# Mutations in a minibinder against an Rsd/AlgQ family anti-sigma factor

The binder covers a helical surface of the target, an Rsd/AlgQ family anti-sigma factor from Pseudomonadota, where nonpolar and aromatic side chains lie among charged ones. All structures and outcomes here are model predictions, untested by experiment.

Target: MVMIQRLVGARTEMLSLYTMLAKQKPFGDISDVQMLLQEFCQSLVDYTANAHFQLYRYFAENNERRKEIYDVATNIYPDILDSTNTILDFNDKYDCSDQCSRFNNLESDLSRLGEILADRIELEDRLITAFGYNLDN

Starting binder, 68 residues: NKKEEKLEILREEVKIFRKLKKEYIKGKRNGVSGKLLEIYKYLLSKYAKYVIRDDPELIEEILKEIKQ

Modelled complex:
């Protein structure tokens, strides 16, 4: 339960920053959003690391014995790993203090990331719900 | 306060990663794949930079531990 609370908290903070950043479109001068973009990239790392450390590594270690939960986890796991790679590629491109001038594609990259995050979160929610955690609050 | 908690998490996860890597090399771990370890290693490196941010010597020390 503590692991899911940490994951949901980190995810909520990341999604708040995503929304704040997306509201700055169109991105004319990147200097206006550079600090927010940096905060968002840091929140992506925090969210993605917590999801992996607390949830997906747990299932990769084969420690779960409840069949229903294990079946959901193994079903979604390949897609979670693929989305992780996409998230980290975004982070590598935009979490750079010495190369922050290369943002010509930020609007399209952010839109693509949002779609991948939505798909990933839907999969995460299936697993979290299988644990008996209520996300509707 | 939260930074100290995240640093404790980072140190524990590095320790767990190193244990899993050793077990993988020995061929003893079911369910642990090379892809999972590569992602874990990469996430630890990113998380270290996120958590520590202002201490490049500590970051380098942690990154060396991750590589070993």

Each trial mutates the baseline, the best design so far. Mutated residues belong to the binder, and the residues they contact belong to the target.

## E13K + I16V + K46R

Glu13 contacts target Phe53 and Arg57, Ile16 contacts Arg57, and Lys46 meets Val45, Asn91 and Asp92. The sequence with these mutations is predicted to bind more loosely. It has no reliable pose, so the cause is unclear.

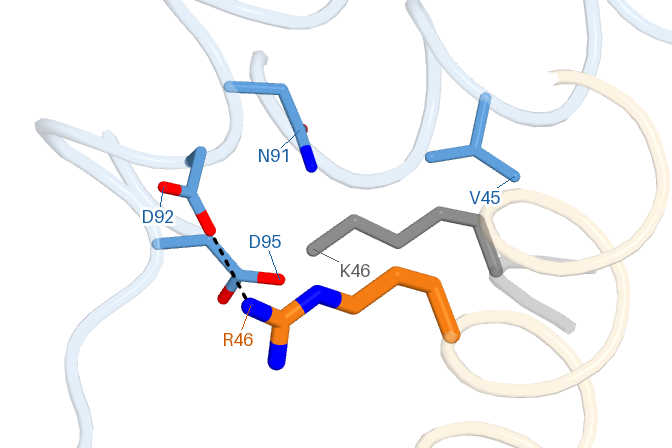
K46R near target Val45, Asn91 and Asp92, with the old side chain gray, the new one orange and target residues blue. The close-ups each come from a single predicted structure, whose polar contacts are dashed; the description keeps to bonds found in a majority of the models.

## E13I + L43N + Y50L

Glu13 pairs with target Arg57, Leu43 rests against Thr48, Ala49, His52 and Leu88, and Tyr50 against Gln42 and Asp46. With these mutations, the target is expected to be held far more weakly. No dependable pose emerges; polar asparagine may suit Leu43's largely nonpolar site poorly.

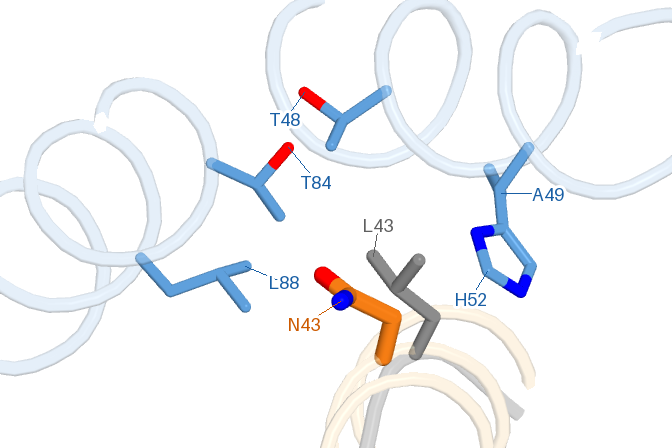
L43N, overlaid on the baseline pose, near target Thr48, Ala49, His52 and Leu88.

## E13I + Y42F + L43A

Glu13 and Leu43 change again, along with Tyr42, which touches target Leu88 and hydrogen-bonds to Asp92. Predicted affinity falls sharply. The pose is uncertain, but alanine could leave a cavity, and both other mutations remove polar interactions.

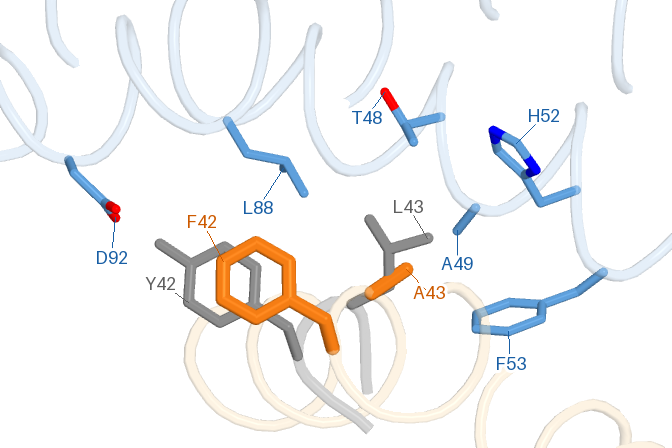
L43A and Y42F near target His52, Leu88 and Asp92.

## K6A + I9Y + I16T

Lys6 forms a salt bridge with target Asp46, Ile9 grazes Arg6 and Phe53, and Ile16 contacts Arg57. This variant is predicted to bind worse. Losing the salt bridge may contribute, though no trustworthy pose is available to show it.

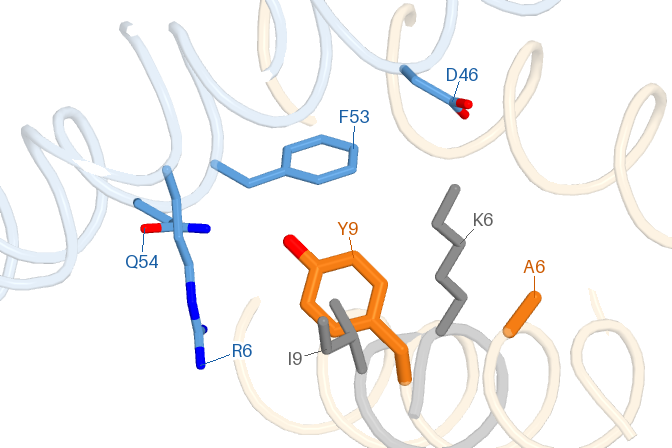
I9Y and K6A near target Arg6, Asp46 and Phe53.

## E13K + I39T + K46R

Glu13 pairs with target Arg57, Ile39 rests on Leu81, and Lys46 pairs with Asp92. The resulting sequence is predicted to bind more tightly and becomes the baseline.

The binder shifts. Lys13 pairs with target Asp46, Arg46 keeps the Asp92 bridge, and Thr39 touches Leu81 and Thr84 while hydrogen-bonding to Asn85. Binder Ile16 leaves Arg57 for Ala49. The first trial shares E13K and K46R, so the difference lies in gaining Thr39, keeping Ile16, or both.

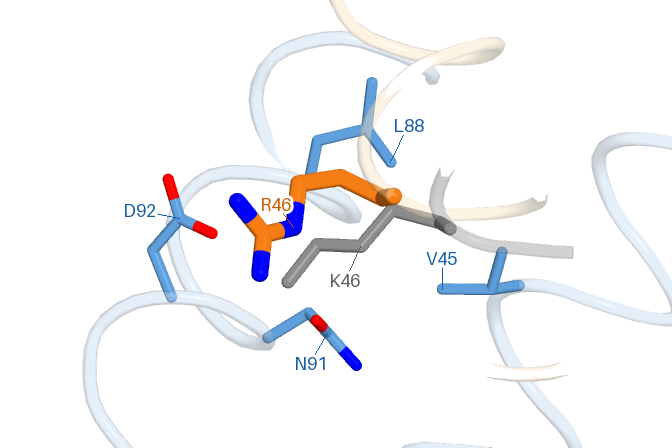
K46R near target Val45, Leu88, Asn91 and Asp92.

## K13E + K35E + Y50K

Lys13 and Lys35 pair with target Asp46 and Asp82, respectively, and Tyr50 hydrogen-bonds to Asn91 and Asp95. Should these mutations be adopted, the modelled hold weakens greatly. No pose is reliable, but two glutamates facing aspartates would plausibly be repelled.

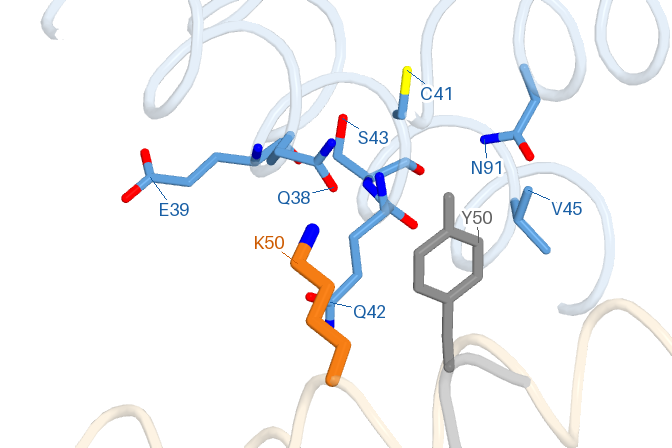
Y50K, overlaid on the baseline pose, near target Gln42, Val45 and Asn91.

## K19R + T39M + R46N

Lys19 lies on target Phe53, Thr39 bonds to Asn85, and Arg46 pairs with Asp92. Computed affinity drops steeply. The pose is unresolved; the loss of both a hydroxyl and a salt bridge may be responsible.

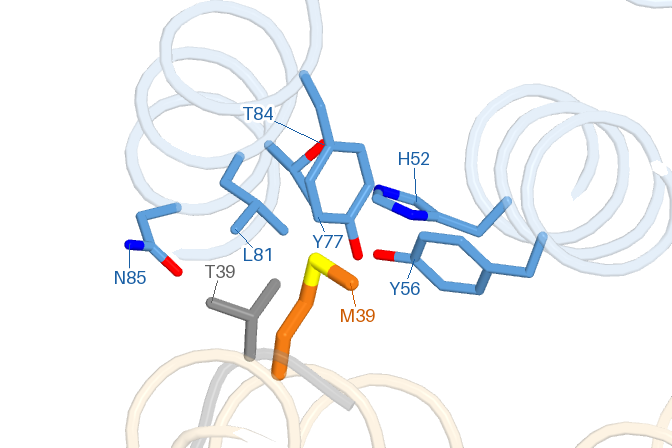
T39M near target Leu81, Thr84 and Asn85.

## I16V + K19G + Y42Q

Ile16 contacts target Ala49 and Phe53, Lys19 contacts Phe53, and Tyr42 hydrogen-bonds to Leu88's backbone, Asp89 and Asp92. The variant is predicted to bind better, and all three mutations are kept.

Val16 adds target Asn50, and binder Lys15 now reaches Phe53, while Gly19 and Gln42 make only glancing contact. Smaller side chains may let the first helix settle closer, but the contacts do not explain why losing Tyr42's bonds is tolerated.

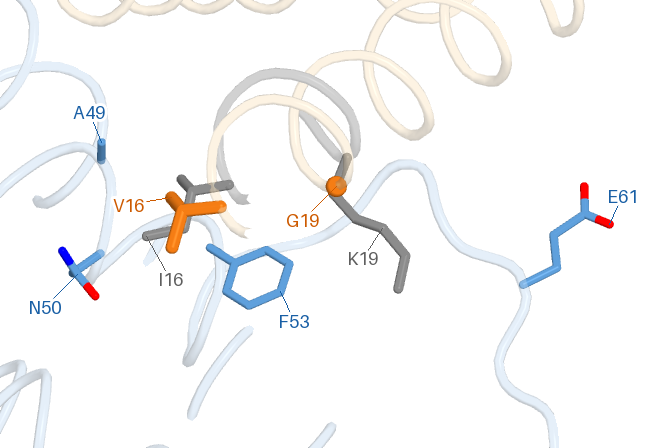
I16V and K19G near target Ala49, Asn50 and Phe53.

## K35Y

Lys35 touches target Leu81 and forms a salt bridge with Asp82. The sequence containing K35Y is predicted to bind more tightly and is carried forward.

Tyr35 lies against Leu81 and Asn85 and hydrogen-bonds to Asp82 and Asn85. The gain belongs to this mutation alone, probably because a ring bearing a hydroxyl serves both the nonpolar and the polar neighbors.

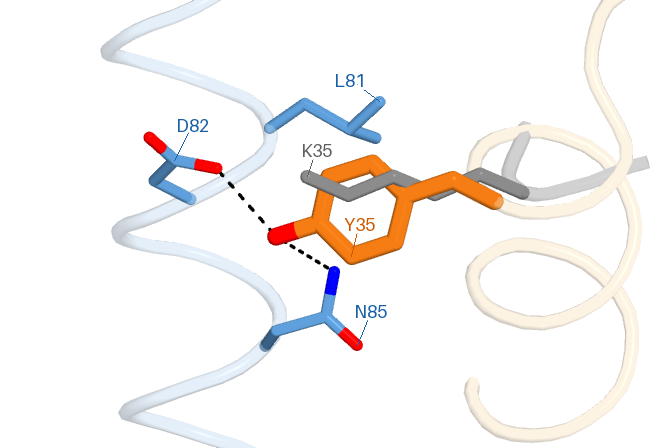
K35Y near target Leu81, Asp82 and Asn85.

## L7K + E23I + K67R

Leu7 and Lys67 make no lasting target contact, while Glu23 touches Arg57 and sits near the like-charged Glu61. With these mutations, the target is expected to be held much more weakly.

Ile23 contacts Phe53, Tyr56 and Arg57, positions 7 and 67 stay off the interface, and binder Asp54 loses its hydrogen bond to target Gln42. These changes do not readily explain so large a loss.

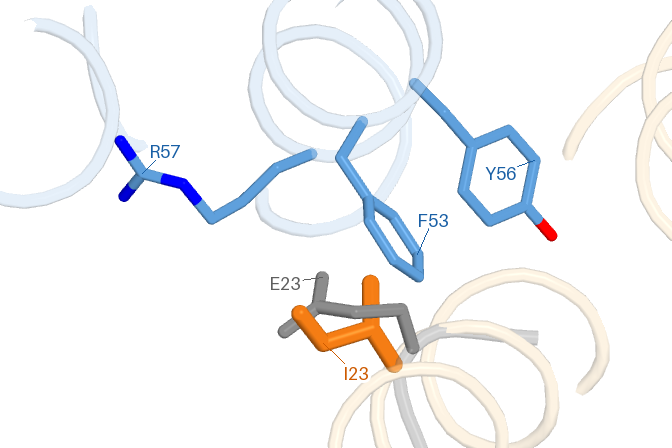
E23I near target Phe53, Tyr56 and Arg57, with the old binder overlaid on the new pose.

## N1M + K15E + L36T

Asn1 is off the interface, Lys15 lies on target Phe53, and Leu36 touches Tyr77 and Leu81. Predicted affinity is essentially flat, and the baseline stays.

Glu15 still contacts Phe53, suggesting that charge matters little there. Thr36 keeps Leu81 but loses Tyr77 with no evident net cost.

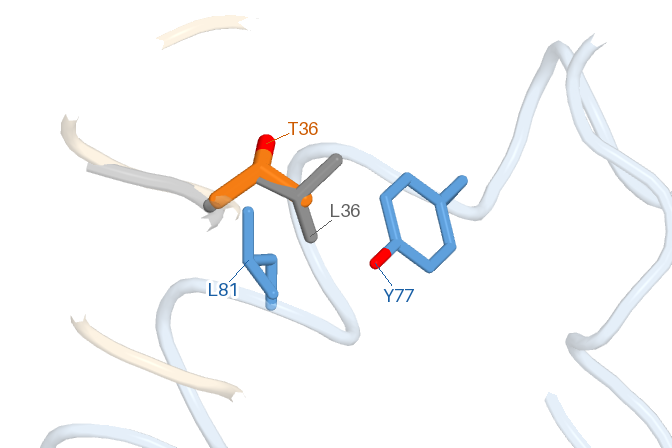
L36T near target Tyr77 and Leu81.

## E23K + L43M + D54L

Glu23 sits near target Glu61, Leu43 contacts Thr48, Ala49, His52 and Leu88, and Asp54 bonds to Gln42. This variant is predicted to bind better and becomes the baseline.

Lys23 touches Arg57 and hydrogen-bonds to the Tyr56 backbone. Met43 retains Thr48 and His52, Leu54 leaves the interface, and binder Lys49 and Tyr50 lose bonds to Asp95 and Asn91, respectively. The new backbone bond and relief of repulsion may help, although Ile23 also removed the charge and no mutation is isolated.

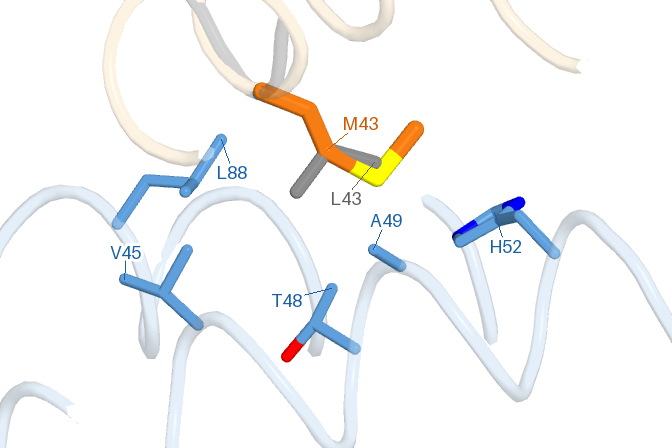
L43M near target Thr48, Ala49, His52 and Leu88.

## E12R + G19S + Y40F

Glu12 pairs with target Arg6, Gly19 skims Phe53, and Tyr40 rests on and hydrogen-bonds to His52. The mutated sequence is predicted to bind far more loosely. No pose is dependable, but Arg12 could repel Arg6, and Phe40 lacks the bonding hydroxyl.

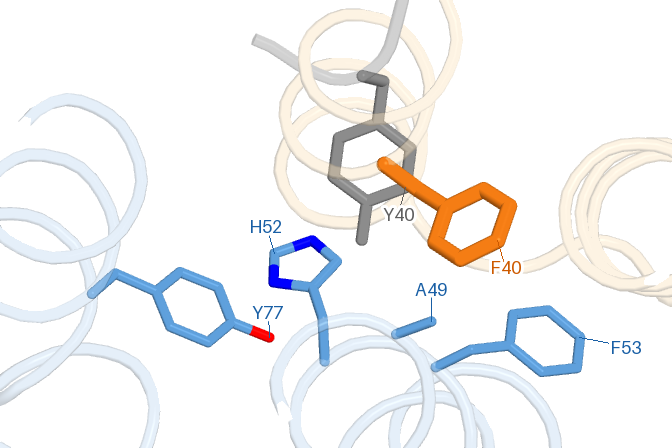
Y40F near target Ala49, His52 and Phe53.

## E12Y + L20Q + Y40L

Glu12 and Tyr40 engage target Arg6 and His52, and Leu20 nestles against Ala49, His52 and Phe53. Should these changes be adopted, the expected hold is much weaker. The pose is uncertain; two polar interactions are forfeited, and glutamine may fit Leu20's nonpolar site poorly.

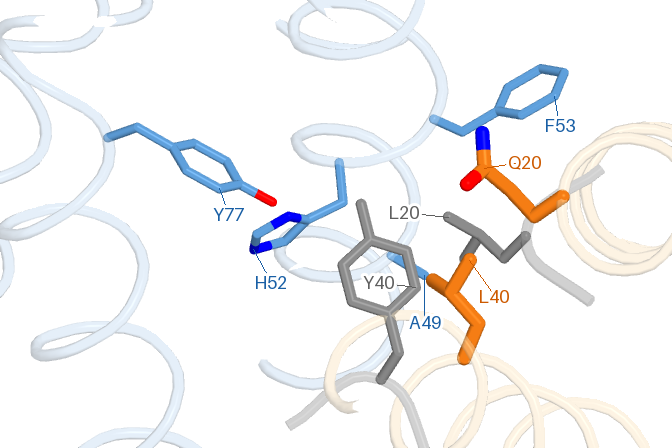
L20Q and Y40L, overlaid on the baseline pose, near target Ala49, His52 and Phe53.

## Y47Q

Tyr47 covers target Val45, Asp46 and Ala49. Computed affinity falls sharply with this single mutation. The variant has no reliable pose, and the likely reason is that glutamine cannot replace the ring's broad packing surface.

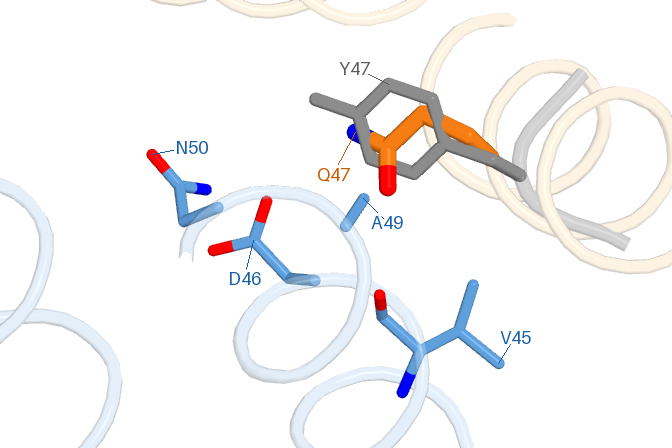
Y47Q, overlaid on the baseline pose, near target Val45, Asp46 and Ala49.

## Y35Q + Y40F + M43K

Tyr35 bonds to target Asp82 and Asn85, Tyr40 bonds to His52, and Met43 touches Thr48 and His52. The variant is predicted to bind far worse. Its placement is unresolved, but losing a ring and a hydroxyl while putting a charge into a packed site could all contribute.

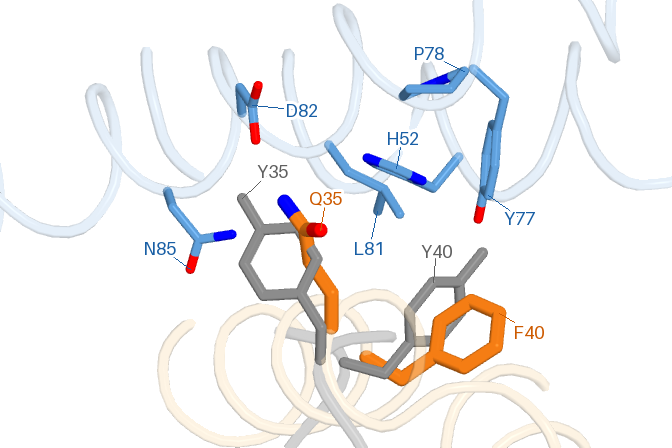
Y35Q and Y40F, overlaid on the baseline pose, near target His52, Leu81, Asp82 and Asn85.

## L20G + M43K + R53A

Leu20 and Met43 both contact target His52, and binder Arg53 pairs with Asp95. The sequence with these mutations is predicted to bind much more loosely. No trustworthy pose results; lost packing, a buried lysine and a broken salt bridge are all candidates.

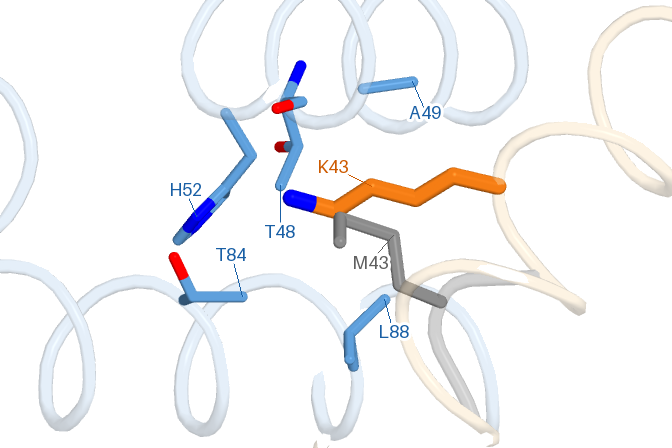
M43K, overlaid on the baseline pose, near target Thr48, Ala49 and His52.

## Final design and target preferences

The best design carries E13K + I16V + K19G + E23K + K35Y + I39T + Y42Q + L43M + K46R + D54L. It is predicted to bind far better than the start, with a confidently modelled interface.

Final binder: NKKEEKLEILREKVKVFRGLKKKYIKGKRNGVSGYLLETYKQMLSRYAKYVIRLDPELIEEILKEIKQ

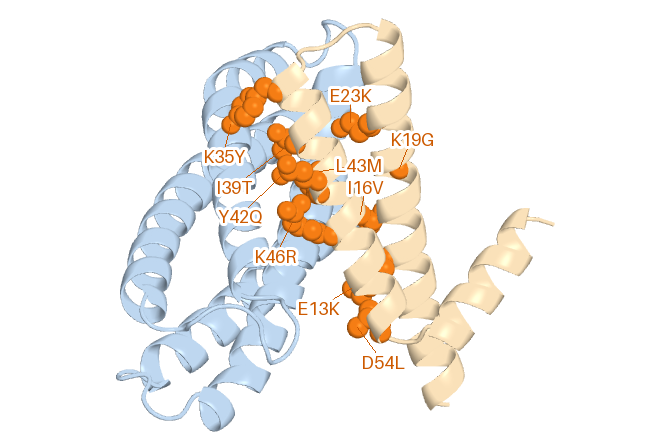
The final complex, with the target pale blue, the binder pale orange and side chains that differ from the start as orange spheres.

The predictions favor nonpolar binder residues at 16, 20 and 43 over target Thr48, Ala49, His52 and Phe53. Around them, they favor tyrosines at 47 over Val45 and Ala49, at 35 against Leu81, Asp82 and Asn85, and at 40 against His52, with Thr39 bonding to Asn85. At the edges, binder Lys13, Arg46 and Arg53 complement target Asp46, Asp92 and Asp95, Glu12 complements Arg6, and Lys23 reaches the Tyr56 backbone.

The predictions disfavor small or polar residues at 20 and 43, loss of the Tyr47 ring or Tyr40 hydroxyl, and like charges facing each other. Only the preferences at 35 and 47 rest on single mutations; the others are inferred from contacts and combined changes.